Side-chain replacements in a nanobody against a RelE/StbE family toxin

An exposed strand edge, a hydrophobic patch and a helical surface rich in polar and charged groups each ask something different of a binder. All three lie close together at this site on an addiction module toxin of the RelE/StbE family, from Thermotogae. The problem for a nanobody was to cover the nonpolar surface without leaving buried polar groups unpaired. All structures and outcomes here were predicted rather than measured, and real binding may differ.

Target: MGMSYRIEFTTAAQKEYNKLDRTVQKRIDKAFLNLIDHYNGDKNVPRPDVKILTGKYYGLLRLRVGDYRVIFKLQNNTFVILVIHIIKRGDAYKK

Starting nanobody: EVQLLESGGGLVQPGGSLRLSCAASGFTFSDYQMSWVRQAPGKGPEWVSGIRGNGLIIYYADSVKGRFTISRDNSKNTLYLQMNSLRAEDTAVYYCARASEYNFGNYFDYRGQGTLVTVSS

Folding the sequences together gives this model.
């Protein structure tokens, strides 16, 4: 039984990701792999910096990666970590 | 030399399914992002889906999301596209493409010869 979470993107998040320079993309990719291992139940990986969001973002989660915030949703039935937004700190309140 | 060989195309009715395969050789498959790109008659190429080298970070065009599933088996150097709920507008030649690791979509350095998918009632 090889069920494993994977990262998928909304159209908006995919565009946001592609605009980042390559160094930032590499850092976020490493954080995504750690997040996958965490939700697959690997207890030997660093705990991801995840916060449960409330209010207007109810049902969503936030992963912190340096100056960036990755807003995502867990789709447990399909084992998908769906990335909704990638926001640089200081830009979040403009949404 | 880099080789990409697509297979699995054919004629199918609307609502049907097909599974495409792409056999890769001549490079370290797991080091590269792979993509499916399609070209309908009389139209330019359209990026369909992409998958990172480790198989865990996946992208879809909005037109296929929820219907198509990209996957790869790095032990067999093979890329797959499962196409469900096919529509007439999915009719195209489908190409397997090797892409830059950190960019999505239409940016690629090698592609195969393509496999024809025809969706017709």
């Amino acid at each position: 039984m090889g069920m494993s979470y994977r990262i998928e993107f909304t159209t908006a998040a995919q565009k946001e990701y592609n605009k980042l320079d390559r160094t930032v993309q590499k850092r976020i990719d490493k954080a995504f792999l750690n997040l996958i291992d965490h939700y697959n139940g690997d207890k030997n990986v660093p705990r991801p910096d995840v916060k449960i969001l409330t209010g207007k973002y109810y049902g969503l989660l936030r992963l912190r990666v340096g100056d960036y915030r990755v807003i995502f949703k867990l789709q447990n039935n399909t084992f998908v970590i769906l990335v909704i937004h990638i926001i640089k700190r200081g830009d979040a309140y403009k949404k | 030399e880099v080789q990409l060989l697509e297979s699995g195309g054919g004629l199918v009715q609307p609502g049907g399914s097909l599974r495409l395969s792409c056999a890769a050789s001549g490079f370290t498959f797991s080091d590269y992002q792979m993509s499916w790109v399609r070209q309908a008659p009389g139209k330019g190429p359209e990026w369909v889906s992409g998958i990172r080298g480790n198989g865990l970070i996946i992208y879809y065009a909005d037109s296929v999301k929820g219907r198509f599933t990209i996957s790869r088996d790095n032990s067999k150097n093979t890329l797959y596209l499962q196409m469900n709920s096919l529509r007439a507008e999915d009719t195209a030649v489908y190409y397997c493409a090797r892409a830059s690791e950190y960019n999505f979509g239409n940016y690629f350095d090698y592609r195969g010869q393509g496999t024809l998918v025809t969706v017709s009632s």

Numbering ran sequentially along each chain, with no antibody scheme. Each step was built on and compared with the parent, the best design up to that point.

Step 1 was L56I/F104Y. In CDR2, binder L56 made a backbone hydrogen bond with target I7 and lay against L33 and I36. In CDR3, binder F104 rested on target Q14 and N18. The predicted effect was unfavorable for binding. The variant could not be placed reliably on the target, so no contacts showed which replacement was responsible. The starting design stayed the parent.

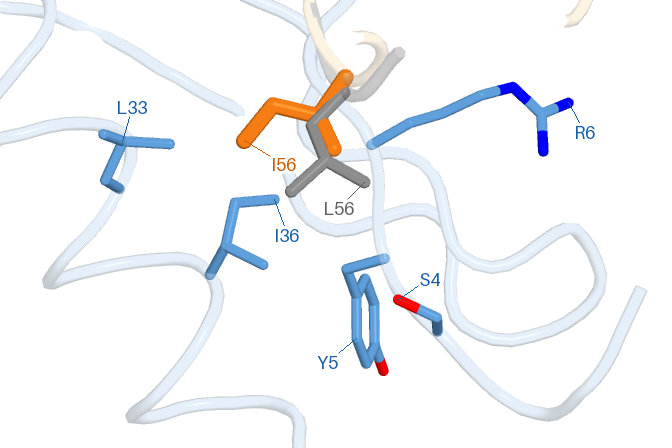
L56I beside target S4, Y5, R6, L33 and I36, with the old side chain gray, the new one orange and target residues blue. Here and below, any dashes link polar atoms that lie close in one sampled model; the text goes by what most predictions agree on, which may be fewer bonds.

Step 2 was I57V/I58E, in CDR2. Binder I57 sat among target I7, F9, D29 and F32, while binder I58 touched target R6 and paired with the backbone of I7. With these in place, the binder was predicted to underperform the parent. Its position was uncertain. Valine may have filled the hydrophobic patch less well, or glutamate may have been repelled by nearby target E8.

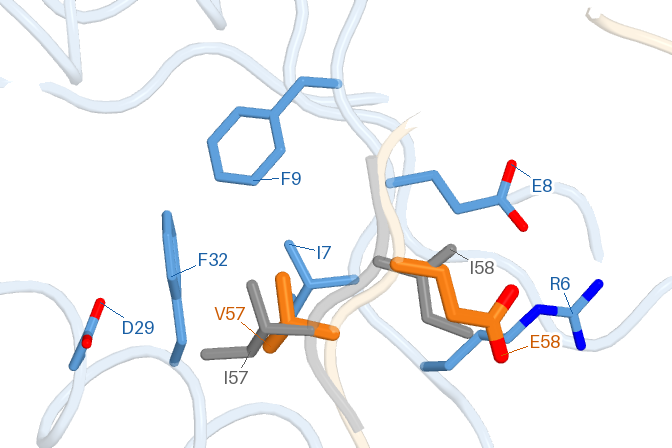
I57V/I58E laid onto the parent's pose, with target R6, I7, E8, F9, D29 and F32.

Step 3 was R52Y/Y102Q. Binder R52, in CDR2, leaned on and hydrogen-bonded to target Y17 and formed a salt bridge with D29. Binder Y102, in CDR3, lay against target K26. The pair was flagged as probably looser than the parent in the prediction. No dependable pose emerged. Tyrosine cannot form the salt bridge, a plausible cost, although the ring at 102 was lost too.

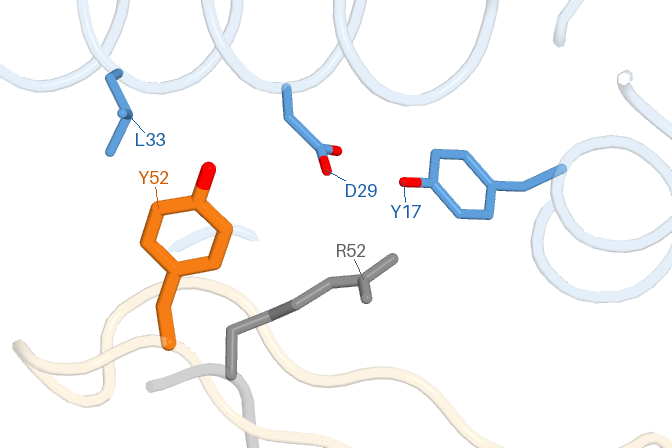
R52Y with target Y17, D29 and L33.

Step 4 was Y102Q/N103D. Binder Y102 contacted target K26, and its neighbor N103 only grazed target R22 and Q25. The computed effect was unfavorable for binding, and the binder's placement was unresolved. Y102Q had now appeared in two setbacks, suggesting a use for the aromatic ring, but it had not been tested alone.

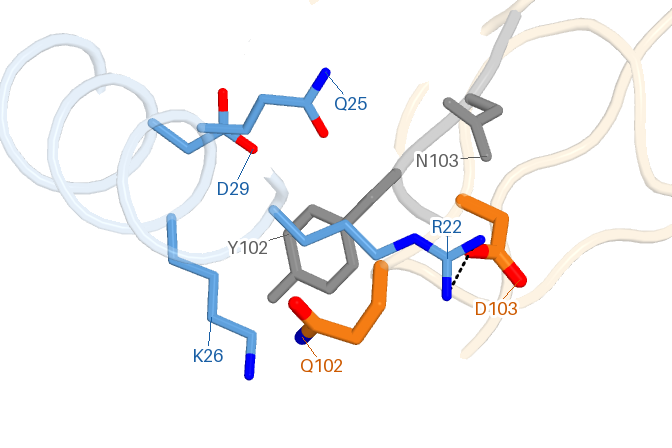
Y102Q/N103D with target R22, Q25, K26 and D29.

Step 5 was R52K/F104L. Binder R52 engaged target Y17 and D29, and binder F104 covered target Q14 and N18. With both replacements in place, the binder was predicted to outbind the parent by a wide margin, and it became the new parent. K52 kept the hydrogen bond and salt bridge, while its packing shifted from target Y17 to D29. L104 retained the phenylalanine's contacts, reached target Y17 and added a backbone hydrogen bond to N18. The smaller side chains may have fitted better around this helix, though their contributions could not be separated.

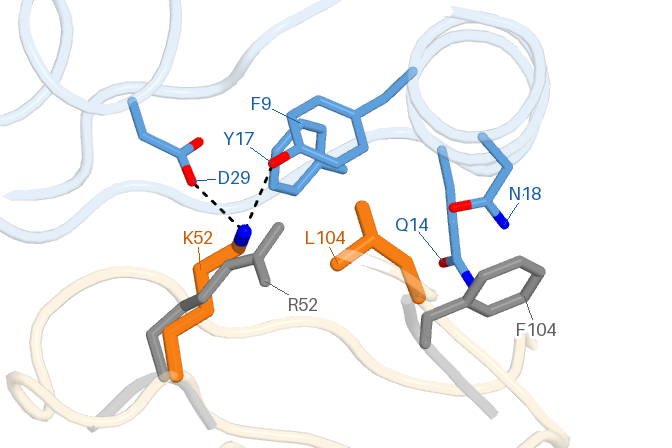
R52K/F104L with target F9, Q14, Y17, N18 and D29.

Step 6 was I58P/L104G. Binder I58 paired with the backbone of target I7, and binder L104 lay across target Q14, Y17 and N18. This variant was flagged as far looser than the parent in the model, with no reliable pose. Proline lacks the amide hydrogen used in strand pairing, and glycine has no side chain to pack, so either could have accounted for the loss.

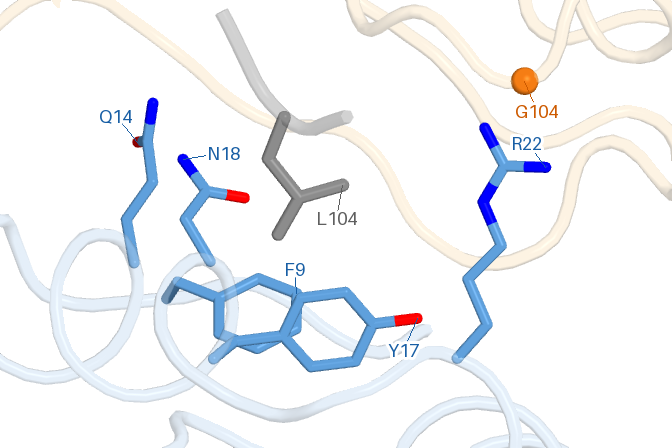
L104G laid onto the parent's pose, with target F9, Q14, Y17, N18 and R22.

Step 7 was Y102E/L104H. In this parent, binder Y102 spanned target R22, Q25 and K26, and binder L104 covered target Q14, Y17 and N18. The expected effect was strongly unfavorable for binding. The complex was too uncertain to read. Although glutamate complemented the nearby positive charges, both replacements offered less nonpolar surface, which may have mattered more.

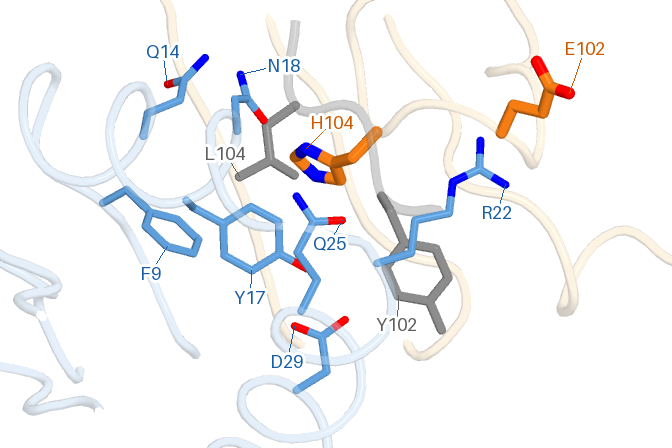
Y102E/L104H laid onto the parent's pose, with target Q14, Y17, N18, R22 and Q25.

Step 8 was S100D/F108Y. Neither CDR3 residue held a steady target contact in the parent, although S100 had hydrogen-bonded to target R22 in the starting design. With this pair in place, the modelled binder appeared to outbind the parent, and both replacements were carried forward. D100 formed a salt bridge with target R22, while Y108 made no lasting contact. The charge pair was the likelier cause, but an indirect effect of Y108 was not excluded.

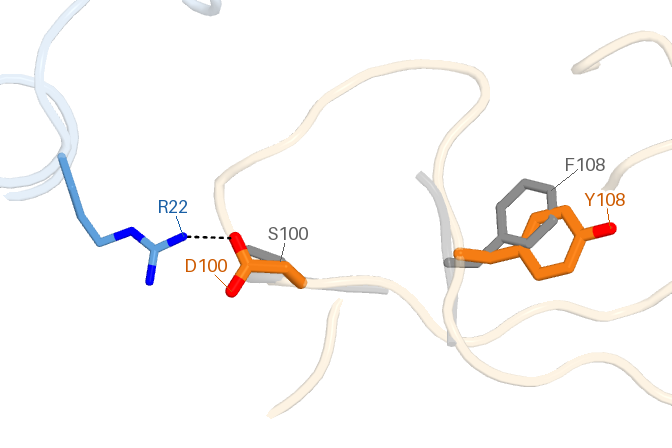
S100D/F108Y with target R22.

Step 9 was I57R/G105S. Binder I57 occupied the patch formed by target I7, F9, D29 and F32, and binder G105, in CDR3, brushed target Q14. The prediction flagged the pair as much looser than the parent. No trustworthy pose was found. A long, charged arginine probably suited this mostly hydrophobic patch poorly, and serine may also have restricted the loop.

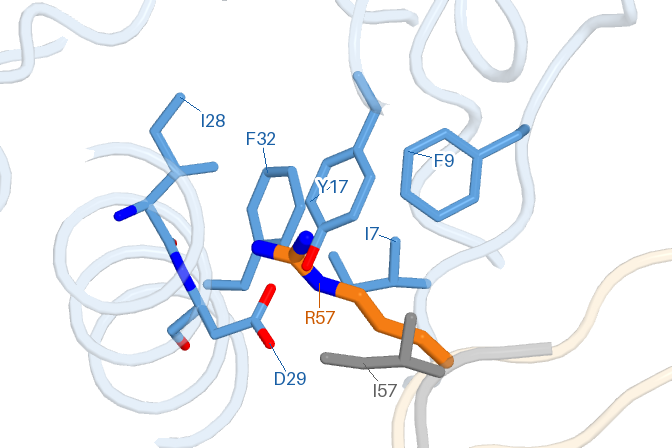
I57R laid onto the parent's pose, with target I7, F9, Y17, I28, D29 and F32.

Step 10 was L56Y/N103Q. Binder L56 touched target I36 and paired with the backbone of I7, while binder N103 skimmed target N18 and R22. The predicted effect was about neutral for binding, and the parent was kept. Y56 preserved the leucine's contacts and added target L33, and Q103 grazed target R22. Binder D62 gained packing against target T11, but binder Y102 and L104 lost backbone hydrogen bonds to target Q25 and N18. Gains and losses may have cancelled.

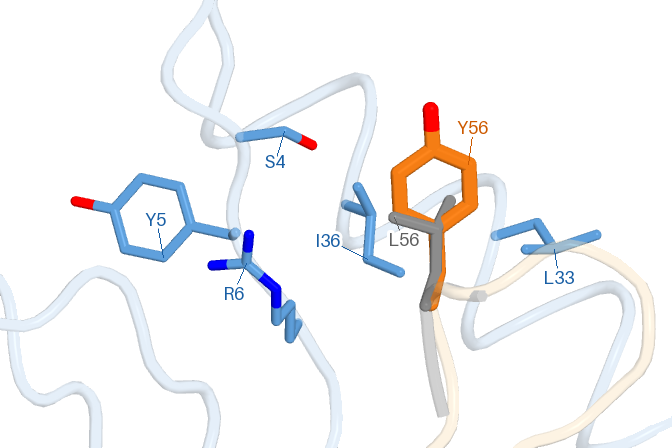
L56Y with target S4, Y5, R6, L33 and I36.

Step 11 was L56I/N103T, again changing the binder leucine beside target I7 and I36 and the asparagine near target N18 and R22. With these in place, the binder was expected to underperform the parent badly. I56 kept the leucine's contacts, but T103 had no steady partner. Binder Y102 lost its backbone hydrogen bond to target Q25, and binder L104 lost its packing against target Q14. Threonine, which branches close to the backbone, may have disturbed CDR3, although L56I had also featured in an earlier loss.

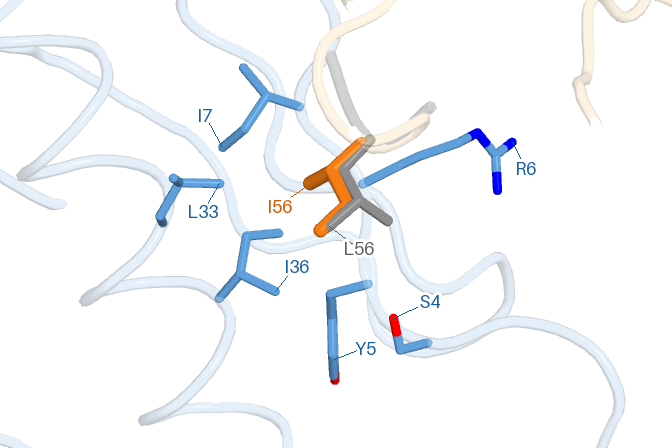
L56I with target S4, Y5, R6, I7, L33 and I36.

Step 12 was I57V/N103T. Binder I57 reached target I7, F9, D29 and F32, and binder N103 lightly met target N18 and R22. The pair was flagged as far looser than the parent in the computation. V57 reached only target I7 and F9, binder K52 stopped packing against target D29, and T103 kept the glancing contacts. An underfilled patch would fit both losses involving I57V, but N103T was also a repeat suspect.

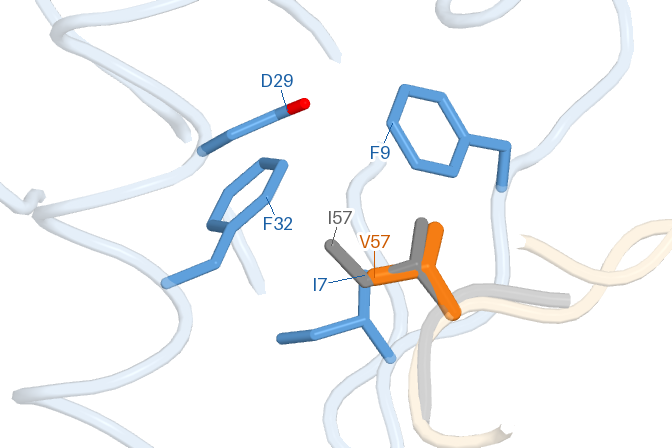
I57V with target I7, F9, D29 and F32.

Step 13 was F29L/K52R. Binder F29, in CDR1, had no regular target contact. Binder K52 hydrogen-bonded to target Y17 and met D29 through both packing and a salt bridge. The modelled effect was strongly unfavorable for binding. R52 kept both polar interactions but lost the packing, and L29 stayed off the target. Lysine may have fitted more snugly, or F29L may have weakened the internal support of CDR1.

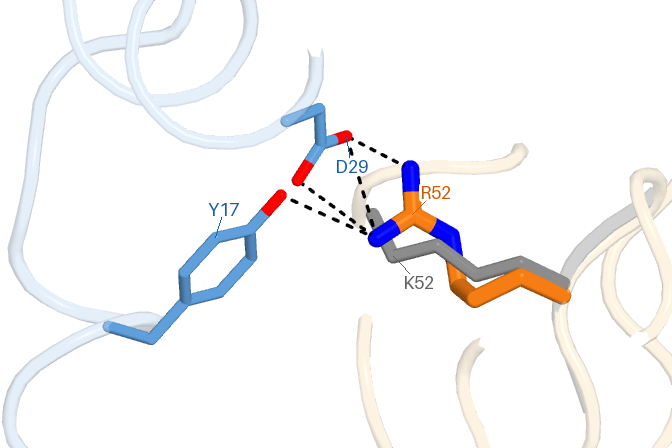
K52R with target Y17 and D29.

Step 14 was Q33A/N106E, in CDR1 and CDR3, where neither binder residue consistently touched the target. With both in place, the binder was predicted to roughly match the parent, which was retained. The new residues found no steady partners either. Binder K52 lost packing against target D29, as did binder L104 against target Q14 and Y17, so the contacts did not explain the even result.

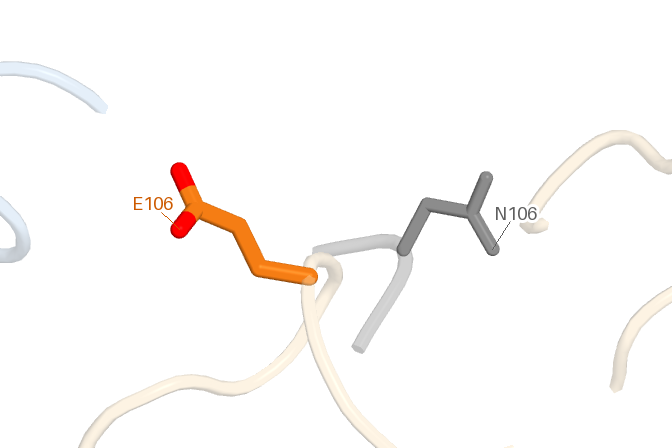
N106E, with no target residue close enough to be drawn.

Step 15 was L56D/A99G. Binder L56 lay against target I36 and paired with I7, while binder A99, in CDR3, had no stable target contact. The model flagged this variant as much looser than the parent. D56 kept the leucine's contacts and G99 gained none, but binder I57 came off target F9. A carboxylate beside a hydrophobic surface was probably costly to strip of water, and glycine may have made CDR3 more mobile.

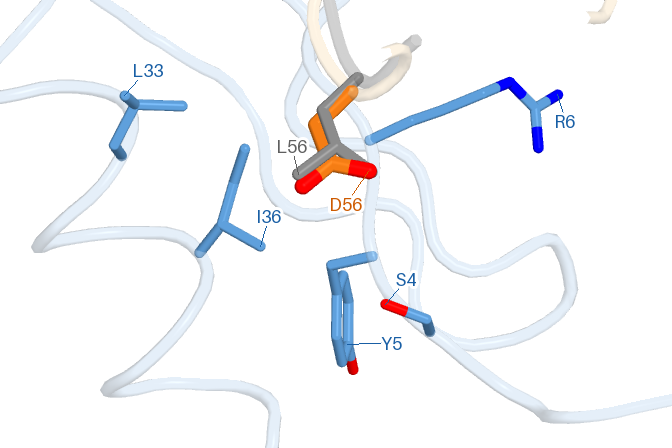
L56D with target S4, Y5, R6, L33 and I36.

Step 16 was Q33A/N103Q. Binder Q33 had no persistent target contact, and binder N103 just reached target N18 and R22. The predicted effect was favorable for binding, and the variant became the parent. A33 stayed off the target, Q103 kept the same faint contacts, and binder Y59 lost its packing against target F9. These contacts did not account for the gain. Each replacement had earlier been part of a neutral pair, so neither could be credited alone.

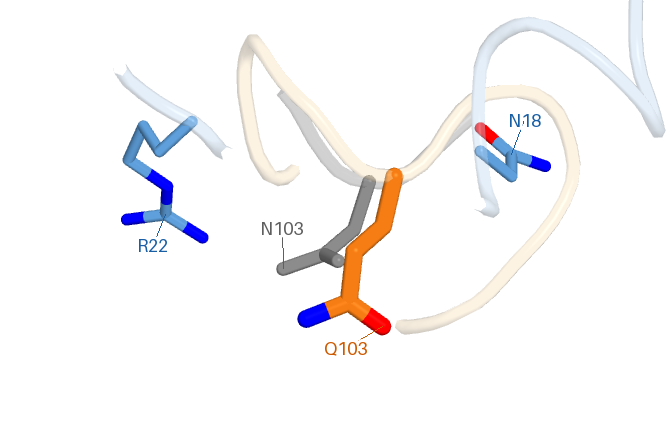
N103Q with target N18 and R22.

Step 17 was Y102W/L104K. Binder Y102 lay along target R22, Q25 and K26, with a backbone hydrogen bond to Q25. Binder L104 now covered target F9, Q14, Y17 and N18, with backbone hydrogen bonds to Q14 and N18. With the pair in place, the binder was computed to fall far short of the parent. W102 added target D29 but lost its hydrogen bond, and K104 merely brushed target N18 and L20. Binder Y59 picked up target F9 and Y17. Losing the leucine's contacts seemed the larger cost, though tryptophan may have contributed.

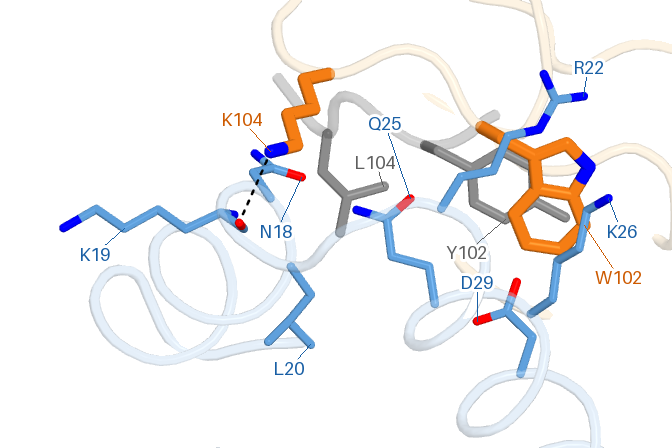
Y102W/L104K with target N18, L20, R22, Q25, K26 and D29.

Step 18 was I57L/I58V. Binder I57 contacted target I7, F9, D29 and F32, while binder I58 touched target R6 and E8 and paired with I7. The prediction flagged the variant as probably indistinguishable from the parent, and it was not carried forward. L57 kept its hydrophobic partners but lost target D29. V58 lost target R6 and extended the backbone pairing to F9. Binder K52, Y59 and Y60 gained contacts, while the hydrogen bond from binder K65 to target F9 and the salt bridge from binder D100 to target R22 disappeared. The exchanges apparently balanced.

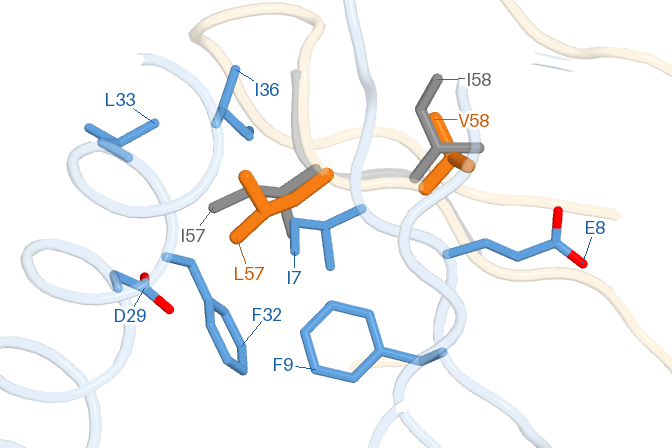
I57L/I58V with target I7, E8, F9, D29 and F32.

The best design overall came from step 16. It carried Q33A/R52K/S100D/N103Q/F104L/F108Y and was predicted to bind far better than the starting nanobody.

Final nanobody: EVQLLESGGGLVQPGGSLRLSCAASGFTFSDYAMSWVRQAPGKGPEWVSGIKGNGLIIYYADSVKGRFTISRDNSKNTLYLQMNSLRAEDTAVYYCARADEYQLGNYYDYRGQGTLVTVSS

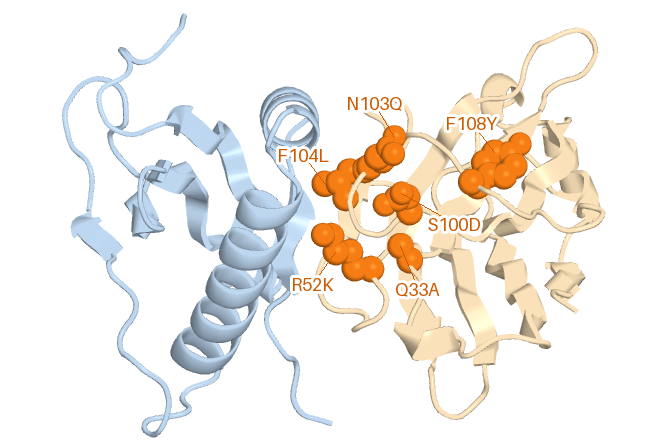
The whole final complex, with the target pale blue, the binder pale orange and side chains that differ from the start as orange spheres.

For this target, the predictions favored a CDR2 that paired with the backbone of target I7 through binder positions 56 and 58 and offered hydrophobic side chains from 56 to 58. Isoleucine at 57 covered target I7, F9 and F32. Tyrosine at 56, leucine at 57 and valine at 58 were tolerated in the pairs tried. Binder framework residues W47, Y60, D62 and K65 extended the interface to target Q14, E8, T11 and F9, respectively, but were never varied.

Along the helices, the predictions favored binder leucine at 104 against target Q14, Y17 and N18, and tyrosine at 102 across target R22, Q25 and K26. Preferred charges had specific partners: lysine at 52 for target D29, and aspartate at 100 for target R22. Glutamine was acceptable at 103. Because replacements always came in pairs, each preference remained an inference. On that evidence, the predictions favored avoiding charge at 56 to 58, isoleucine at 56, valine at 57, proline at 58, threonine at 103, loss of the tyrosine at 102, and glycine or a polar side chain at 104.